# Reshaping an Antibody Interface on a GGDEF Domain

The target is a GGDEF domain-containing protein from Pectobacterium aroidearum, and the sequence shown may be one domain of it. GGDEF domains are best known for making the bacterial signal molecule cyclic di-GMP.

Target sequence: MAIIDIDLFKNINDQYGHLAGDAVLKELAVLMRMSLRQEDLVARLGGEEFIILLKDISYQTAMMTIERIRKAIEQHTLEYDRQTLHFTISAGIAAYRSDLASVEDWIQLADANLYAAKRQGRNCVK

The site combined a helix carrying Ile107, Asp111, Leu114, Tyr115, Lys118, Arg119 and Gln120 with the following loop, Gly121 to Lys126, and nearby acidic residues Asp5, Glu48 and Glu49. It therefore offered a greasy, aromatic center around Tyr115, flanked by patches of both charges.

The binder was an antibody Fv, numbered sequentially along each chain.

Starting sequence, heavy then light: VH: EVQLVQSGAEVKKPGSSVKVSCKASGYKVAEYALHWVRQAPGQSLEWIGYISPSQDRIDYNQKFKNRATLTVDNPTNTAYMELSSLRSEDTAFYYCVNHINLPDYWGQGTLVTVSS VL: DIQLTQSPSTLSASVGDRVTITCRASESISEGRLNFLTWFQQKPGKAPKLLMYAASNRASGVPSRFSGSGSGTEFTLTISSLQPDDFATYYCQQDIDDRLSFGQGTKVEVK

The two are predicted to dock like this:
Amino acid sequence: MAIIDIDLFKNINDQYGHLAGDAVLKELAVLMRMSLRQEDLVARLGGEEFIILLKDISYQTAMMTIERIRKAIEQHTLEYDRQTLHFTISAGIAAYRSDLASVEDWIQLADANLYAAKRQGRNCVK
Amino acid sequence: EVQLVQSGAEVKKPGSSVKVSCKASGYKVAEYALHWVRQAPGQSLEWIGYISPSQDRIDYNQKFKNRATLTVDNPTNTAYMELSSLRSEDTAFYYCVNHINLPDYWGQGTLVTVSS
Amino acid sequence: DIQLTQSPSTLSASVGDRVTITCRASESISEGRLNFLTWFQQKPGKAPKLLMYAASNRASGVPSRFSGSGSGTEFTLTISSLQPDDFATYYCQQDIDDRLSFGQGTKVEVK
Repeated sequence: MAIIDIDLFKNINDQYGHLAGDAVLKELAVLMRMSLRQEDLVARLGGEEFIILLKDISYQTAMMTIERIRKAIEQHTLEYDRQTLHFTISAGIAAYRSDLASVEDWIQLADANLYAAKRQGRNCVK
Repeated sequence: EVQLVQSGAEVKKPGSSVKVSCKASGYKVAEYALHWVRQAPGQSLEWIGYISPSQDRIDYNQKFKNRATLTVDNPTNTAYMELSSLRSEDTAFYYCVNHINLPDYWGQGTLVTVSS
Repeated sequence: DIQLTQSPSTLSASVGDRVTITCRASESISEGRLNFLTWFQQKPGKAPKLLMYAASNRASGVPSRFSGSGSGTEFTLTISSLQPDDFATYYCQQDIDDRLSFGQGTKVEVK
């Protein structure tokens, strides 16, 4: 599983308004969907947080897939209301383990890596 | 294993400079953010600054911005904090702190004593 | 910069007591579900030791009697049954903005 969070999303809303923030969320969802297989799951966890479930792949392949998404977003320019918007994401990845007591524990492992990504200056995958 | 090993204690005179080293092992110091903090005896921790070579960013606590210099030497995998124009109130333990992954890794600390 | 205020500054307790330390931030240090709050333990003459990260996660080797909670601007560290090794000074730290701030410390001392 990967948890993806838009870096400094509050700043986008504060500077450009909530409609611009909504446009960023929609564009992120499109870019993620373009980089994923039909069987991969994408869901929104919260206001600026998304979860991706990558089925039947190694941890290394998952890292490469999420890094490809991060790079695509970093290079992307969104046009909104005659302005150009640029944003980045941070992500935390956790492989499924059979010793996990719950899905919440699995999310917590991914959150620890997302936390590390944000502490290392954002715009990275851990 | 990740380790941060700092240079030894120093005794300095007011007005001079000190350069504290922080040698990393178990990872490449240029790839991750490194913070410097200090603690005067009997006081709380105080943030000096942050260096991230991979992101080409350096940031300082405003208190130290004109006196502190943070650098990284890639070949030796060593970070440095230099503090100039030393005063008696700069007497403290100085630490490098790494934010690679959880948990954080701290150097063992370097005591810098400023006295005439 | 974000200011952290700990309470109490000093706490007298006995072995076996439940101890609660509060850390208040001048503005939110949460982003999404993440809380950018770290707890350290420090004994005299020693470097600070990582205790809790992301508000509620124990660092490796930290006993289960330590727990953390909170979000936004209010956070707590709880020791469910104080042990002799727990008499120390405790600090909170934030790093939501890559600029570290520290609380003034809470000294837990024998009653």

In the starting model, heavy Asp104 and light Asp95 formed salt bridges with target Arg119, light Arg33 paired with target Glu49 and Asp111, and light Leu34 and Phe36 lay against target Tyr115. Every structure and every outcome described here was computed by a model; none was measured in a laboratory.

1. The first mutant carried heavy Ile100→Val/light Glu31→Asp. It was far inferior by the score, and the parent sequence was retained. Heavy Ile100, in CDR-H3, had made only marginal contact with target Ala116 and Gln120. Light Glu31, in CDR-L1, had formed salt bridges with target Lys118 and Arg122, despite sitting near acidic Asp5 and Glu48. The mutant gave no reliable bound model, so its new contacts cannot be read. Asp keeps the charge but is shorter, which may have weakened those pairings; the two edits were not separated.

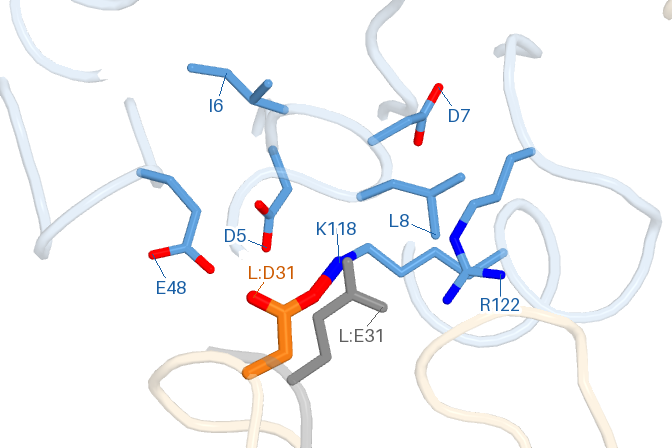
Close-up of light Glu31→Asp, with the old side chain gray, the new one orange, and target residues including Glu48, Lys118 and Arg122 blue. In every panel, a dashed line is a polar contact in that particular model; the text goes by what most predictions agree on, which may be fewer bonds.

2. The second mutant carried heavy Leu102→Gln, in CDR-H3. Predicted affinity was essentially unchanged, and the parent sequence stayed in place. Leu102 had packed against target Tyr115, whereas Gln102 only grazed it. Elsewhere, light Arg33 gained packing on target Ile107, while light Glu31 lost its packing on Lys118 and light Phe36 its packing on Arg119. The contacts shifted in both directions, consistent with a neutral result.

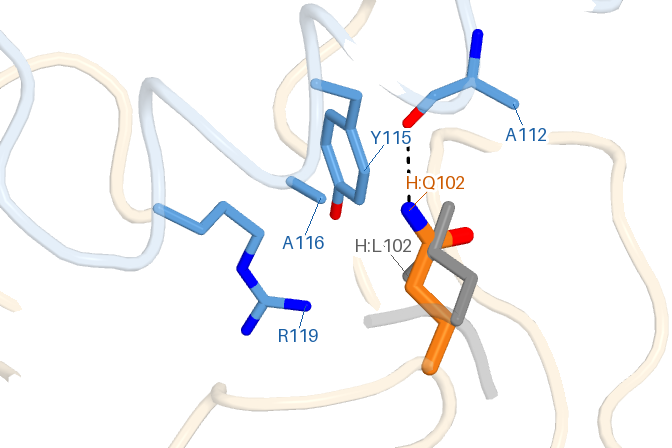
Close-up of heavy Leu102→Gln beside target Ala112, Tyr115, Ala116 and Arg119.

3. The next mutant combined heavy Gln55→Ser/light Leu34→Glu and was predicted to weaken binding severely, so the parent sequence was kept. In CDR-H2, the Gln55 side chain had hydrogen-bonded to the backbone of target Gln120, Gly121 and Arg122. In CDR-L1, Leu34 had packed on target Asp111, Leu114 and Tyr115. No dependable pose remained to show what replaced these contacts. Losing Leu34's nonpolar side chain from a partly greasy surface is a plausible contributor, though the pair does not reveal each edit's share.

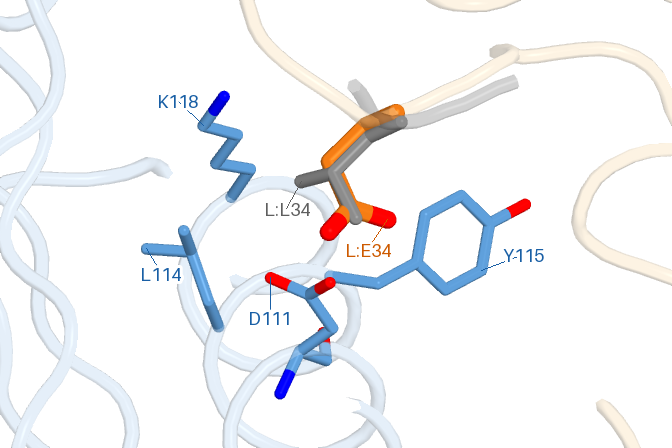
Close-up of light Leu34→Glu near target Asp111, Leu114, Tyr115 and Lys118.

4. Heavy Pro103→Leu, in CDR-H3, was the sole edit in the fourth mutant. It was superior by the score and became the new parent sequence. Neither Pro103 nor Leu103 held a steady contact with the target. Around it, heavy Ala33 gained a backbone-to-backbone hydrogen bond with target Gln120, heavy Asn101 a hydrogen bond to Lys126, and heavy Leu102 packing on Ala116. In exchange, heavy His99 lost its backbone hydrogen bond to Gln120, and light Glu31 its salt bridge with Arg122 and its packing on Lys118. Any benefit was presumably indirect; the contacts do not establish how it arose.

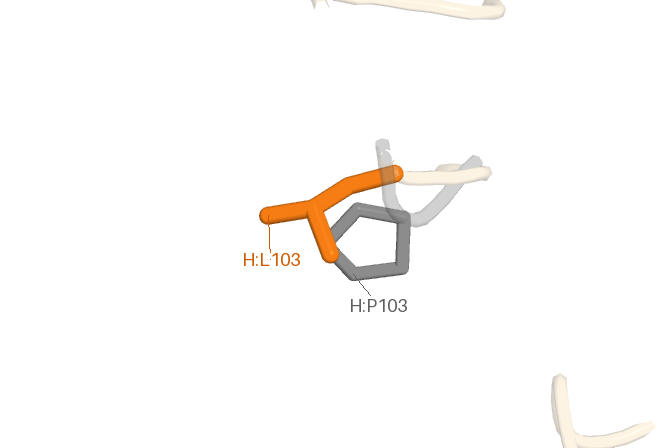
Close-up of heavy Pro103→Leu, with the old binder laid onto the new pose and no target residue close enough to be drawn.

5. The fifth mutant paired heavy Leu102→Arg/light Asp95→Tyr. It was computed to be strongly unfavorable, and the parent sequence did not change. Leu102 had packed on target Tyr115 and Ala116, while light Asp95, in CDR-L3, had formed a salt bridge with target Arg119. The model offered no trustworthy arrangement for the replacements. Tyr cannot supply the negative charge that Asp95 presented to Arg119, a possible reason for the drop, but Arg102 may have contributed too.

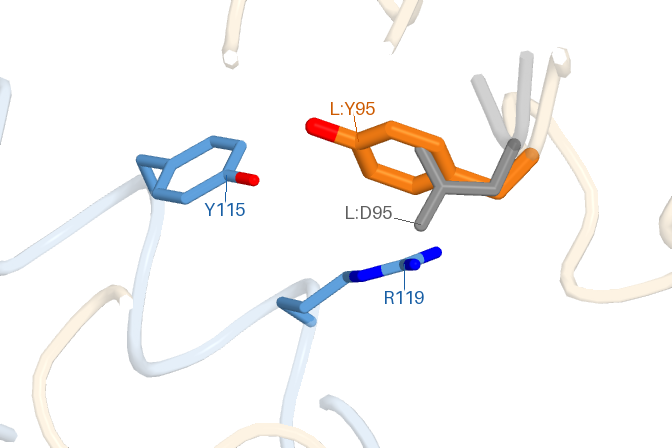
Close-up of light Asp95→Tyr near target Tyr115 and Arg119.

6. Light Arg33→Ser, in CDR-L1, was tested alone. It was predicted to destabilize the complex greatly, and the parent sequence was retained. Arg33 had formed salt bridges with target Glu49 and Asp111 and packed on Ile107 and Asp111. With Ser33, no bound model was reliable enough to interpret. Small, uncharged Ser cannot replace the positive charge facing two acids, which probably accounts for much of the loss.

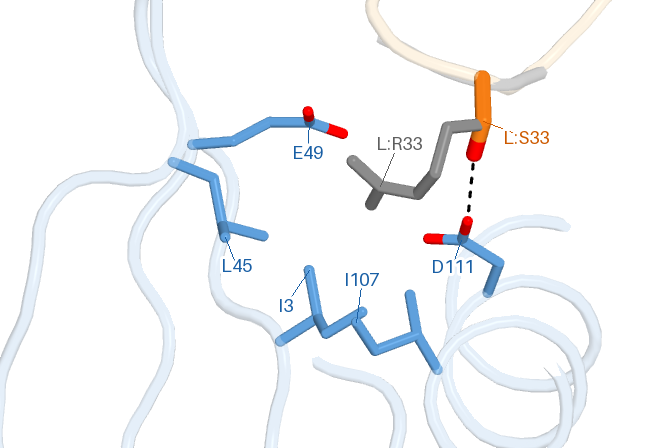
Close-up of light Arg33→Ser near target Ile3, Leu45, Glu49, Ile107 and Asp111.

7. Heavy His99→Asn, in CDR-H3, was likewise a single edit. It scored on a par with the parent sequence, which was not replaced. Both His99 and Asn99 packed on target Arg119. Heavy Gln55 gained packing on Arg122, while light Ala54 lost a backbone hydrogen bond to Tyr115. The preserved contact with Arg119 fits the small net effect.

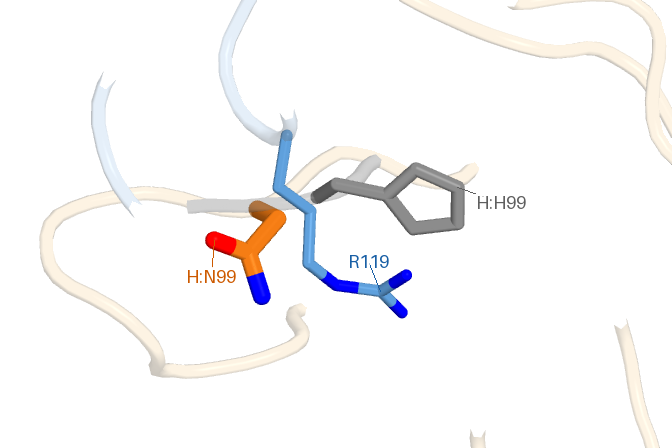
Close-up of heavy His99→Asn beside target Arg119.

8. The eighth mutant joined heavy Glu31→Asp/heavy Ser54→Val, with no meaningful change in predicted affinity; the parent sequence carried on. Glu31, in CDR-H1, had made a marginal contact with target Gln120, and Asp31 made no lasting one. Ser54, in CDR-H2, had touched nothing steadily, but Val54 packed on target Gly121 and formed a backbone hydrogen bond to Asn123. Gln55 also gained a hydrogen bond to target Asp7 and packing on Arg122. Why these additions brought no predicted gain is not clear from the contacts.

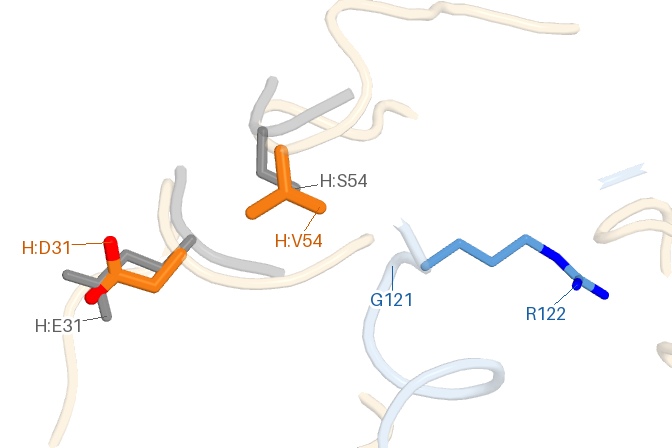
Close-up of heavy Ser54→Val and heavy Glu31→Asp near target Gly121 and Arg122.

9. Heavy Ser52→Asp/light Leu34→Gly made up the ninth mutant, whose predicted affinity decreased drastically; the parent sequence remained. Ser52, in CDR-H2, had only a slight contact with target Gly121, whereas Leu34 packed on Asp111, Leu114 and Tyr115. Again, no new interface could be read with confidence. Gly has no side chain to replace Leu34's nonpolar packing, a likely factor, although Asp52 was not tested separately.

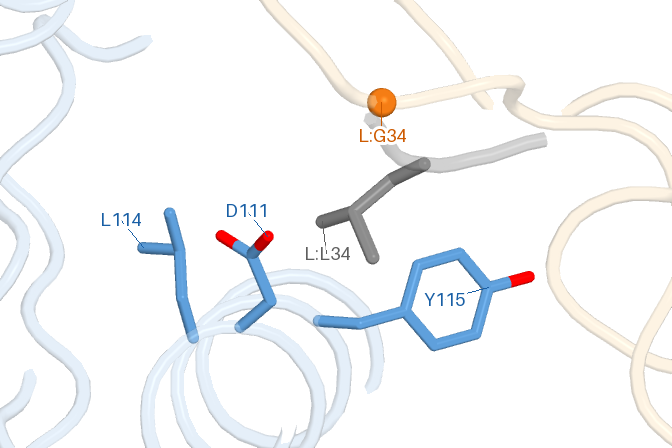
Close-up of light Leu34→Gly near target Asp111, Leu114 and Tyr115.

10. The tenth mutant held heavy His99→Leu/light Asp97→Asn. It was inferior by the score, and the parent sequence was kept. Leu99 still packed on target Arg119 and added a backbone hydrogen bond to Gln120. Light residue 97, in CDR-L3, stayed at the fringe near target Leu8 and Arg122 in either form. Elsewhere, heavy Ala33 lost its backbone pairing with Gln120, heavy Asn101 its hydrogen bond to Lys126, and light Asp98 its packing on Arg122. Those losses may explain the decline, but neither edit can be assigned the blame.

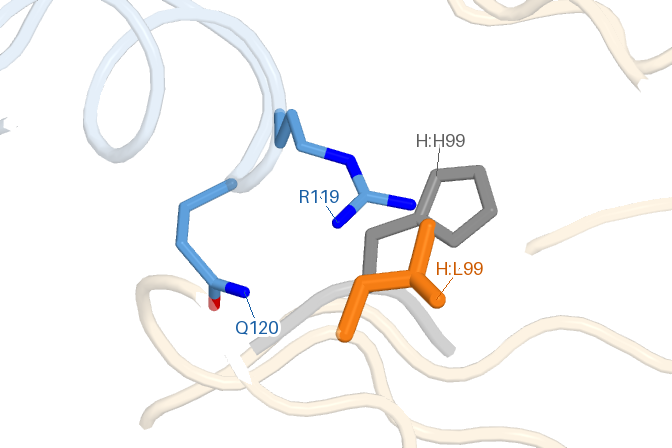
Close-up of heavy His99→Leu near target Arg119 and Gln120.

11. Heavy Gln55→Thr/light Arg33→Tyr came next and was predicted to weaken binding by a large margin, leaving the parent sequence as it was. Gln55 had packed on target Asn123, and Arg33 had held its salt bridges with Glu49 and Asp111. The prediction gave no usable pose for the mutant. Tyr is larger than Ser but also lacks a positive charge, so the outcome agrees with that of Ser33, though Thr55 may have played a part.

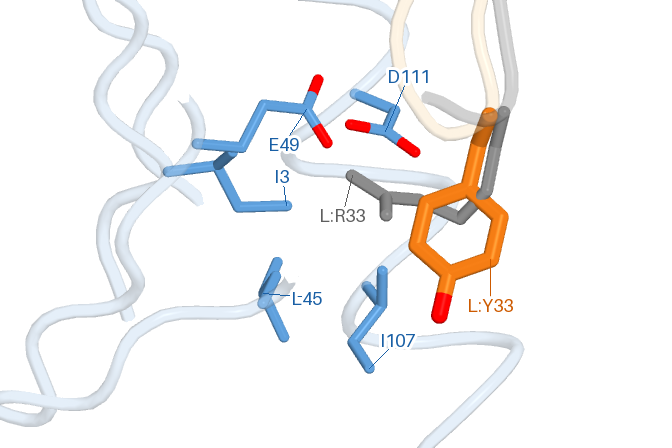
Close-up of light Arg33→Tyr near target Ile3, Leu45, Glu49, Ile107 and Asp111.

12. The twelfth mutant brought together heavy Ala33→Met/heavy Leu102→Gln. It was predicted to strengthen binding and became the parent sequence. Ala33, in CDR-H1, had paired backbone to backbone with target Gln120; Met33 packed on Gln120 and Gly121. Gln102 packed on Ala112, Tyr115 and Ala116, its side chain hydrogen-bonded to the backbone of Ala112, and its own backbone hydrogen-bonded to Arg119. Asn101 lost its hydrogen bond to Lys126. Met's larger nonpolar side chain could have added useful packing. Gln102 alone had been neutral in the starting sequence, but Met33 was never isolated, so the gain belongs to the pair.

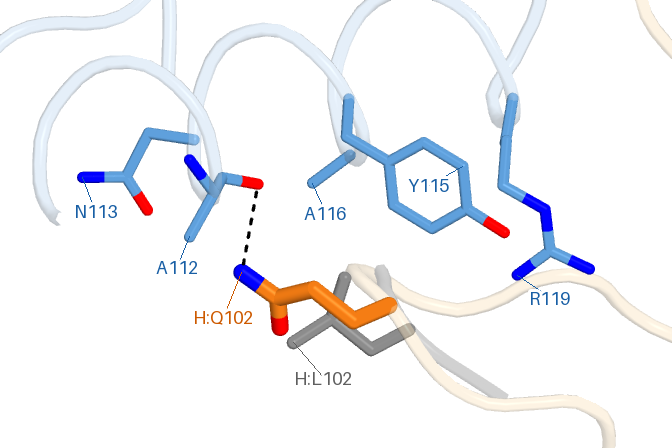
Close-up of heavy Leu102→Gln near target Ala112, Asn113, Tyr115, Ala116 and Arg119.

13. Heavy Gln55→Lys/heavy His99→Val formed the next mutant. It was computed to be favorable and replaced the parent sequence. Gln55 had hydrogen-bonded through its side chain to the backbone of target Arg122, while Lys55 held no steady contact. His99 had hydrogen-bonded to and packed on Arg119; Val99 packed on both Arg119 and Gln120. Heavy Pro53 gained packing on Gly121 and Asn101 regained its hydrogen bond to Lys126, but Arg57 came near like-charged Arg122 and Gln102 lost its bond to Ala112. Val's compact nonpolar side chain may suit this spot, but the contacts do not settle which edit helped.

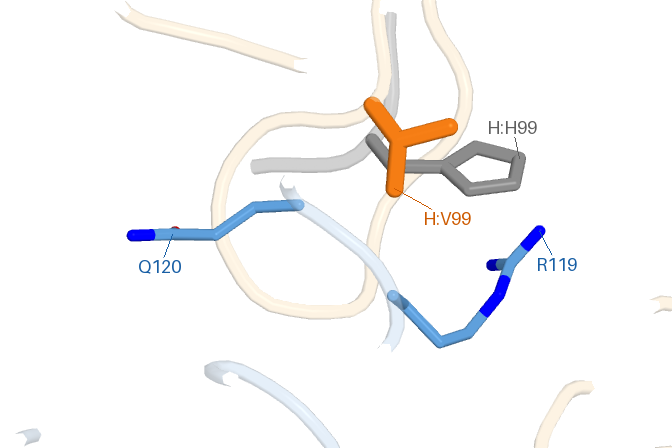
Close-up of heavy His99→Val near target Arg119 and Gln120.

14. The fourteenth mutant carried light Asn57→Tyr/light Asp98→Leu. Its score was practically level with that of the parent sequence, which was retained. Asn57, in CDR-L2, had made no steady contact; Tyr57 packed on target Gln108. Asp98, in CDR-L3, had formed a salt bridge with Arg122, while Leu98 packed on Arg119 and Gly121. Several heavy-chain contacts with Gln120 and Gly121 were also rearranged. New packing may have offset the lost charge pair.

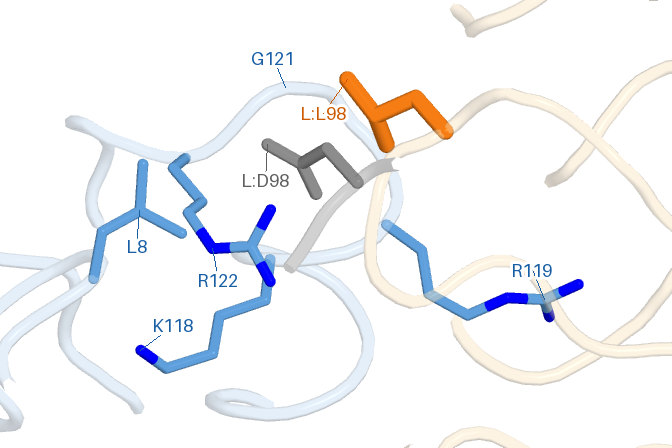
Close-up of light Asp98→Leu near target Leu8, Lys118, Arg119, Gly121 and Arg122.

15. The fifteenth mutant combined heavy Asp104→Lys/light Gln93→Gly. It was far inferior by the score, and the parent sequence stood. Asp104, in CDR-H3, had formed a salt bridge with target Arg119, while light Gln93, in CDR-L3, had contacted that residue only weakly. No convincing bound model was obtained. Lys104 would set a positive charge opposite Arg119, a likely source of repulsion, though Gly93 was not examined alone.

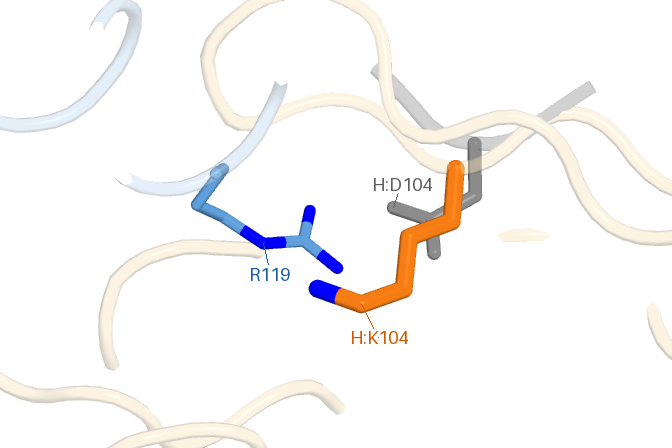
Close-up of heavy Asp104→Lys, with the mutant laid onto the earlier design's pose near target Arg119.

The best design overall was the thirteenth mutant, with heavy Met33, Lys55, Val99, Gln102 and Leu103. It was far superior to the starting sequence by the score.

Final sequence, heavy then light: VH: EVQLVQSGAEVKKPGSSVKVSCKASGYKVAEYMLHWVRQAPGQSLEWIGYISPSKDRIDYNQKFKNRATLTVDNPTNTAYMELSSLRSEDTAFYYCVNVINQLDYWGQGTLVTVSS VL: DIQLTQSPSTLSASVGDRVTITCRASESISEGRLNFLTWFQQKPGKAPKLLMYAASNRASGVPSRFSGSGSGTEFTLTISSLQPDDFATYYCQQDIDDRLSFGQGTKVEVK

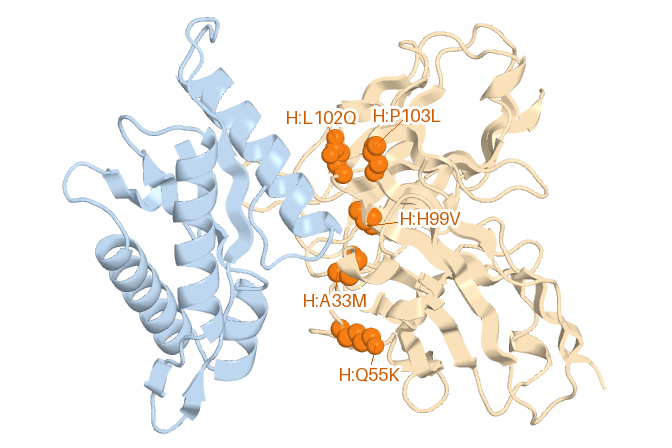
The whole final complex, with the target pale blue, the binder pale orange, and side chains that differ from the start shown as orange spheres.

What this target wants, as far as the predictions show, is matched charge around a nonpolar core. The clearest requirement was a positive side chain at light 33, facing target Glu49 and Asp111: Ser alone was enough to bring a large predicted loss. The predictions also favored acids at heavy 104 and light 95 opposite Arg119, Glu at light 31 near Lys118, and Leu at light 34 against Leu114 and Tyr115. Evidence for these four is less direct, because each was altered only alongside another edit.

On the heavy chain, Leu103 was favorable by itself, without touching the target. Met33 with Gln102, and Lys55 with Val99, were favorable as pairs. Position 102 accepted Gln, but Arg appeared in a strongly unfavorable pair. Position 99 tolerated Asn, while Leu fell in an inferior pair, so nonpolar character alone does not predict success there. Light Asp98 seemed replaceable, at least when Tyr57 accompanied Leu98.

The predictions therefore favor keeping the charged pairs and the Leu34 contact, and making changes in the heavy-chain loops around Gln120 and Gly121. They advise against removing the positive charge at light 33, and, more tentatively, against reversing the charge opposite Arg119 or trimming light Leu34.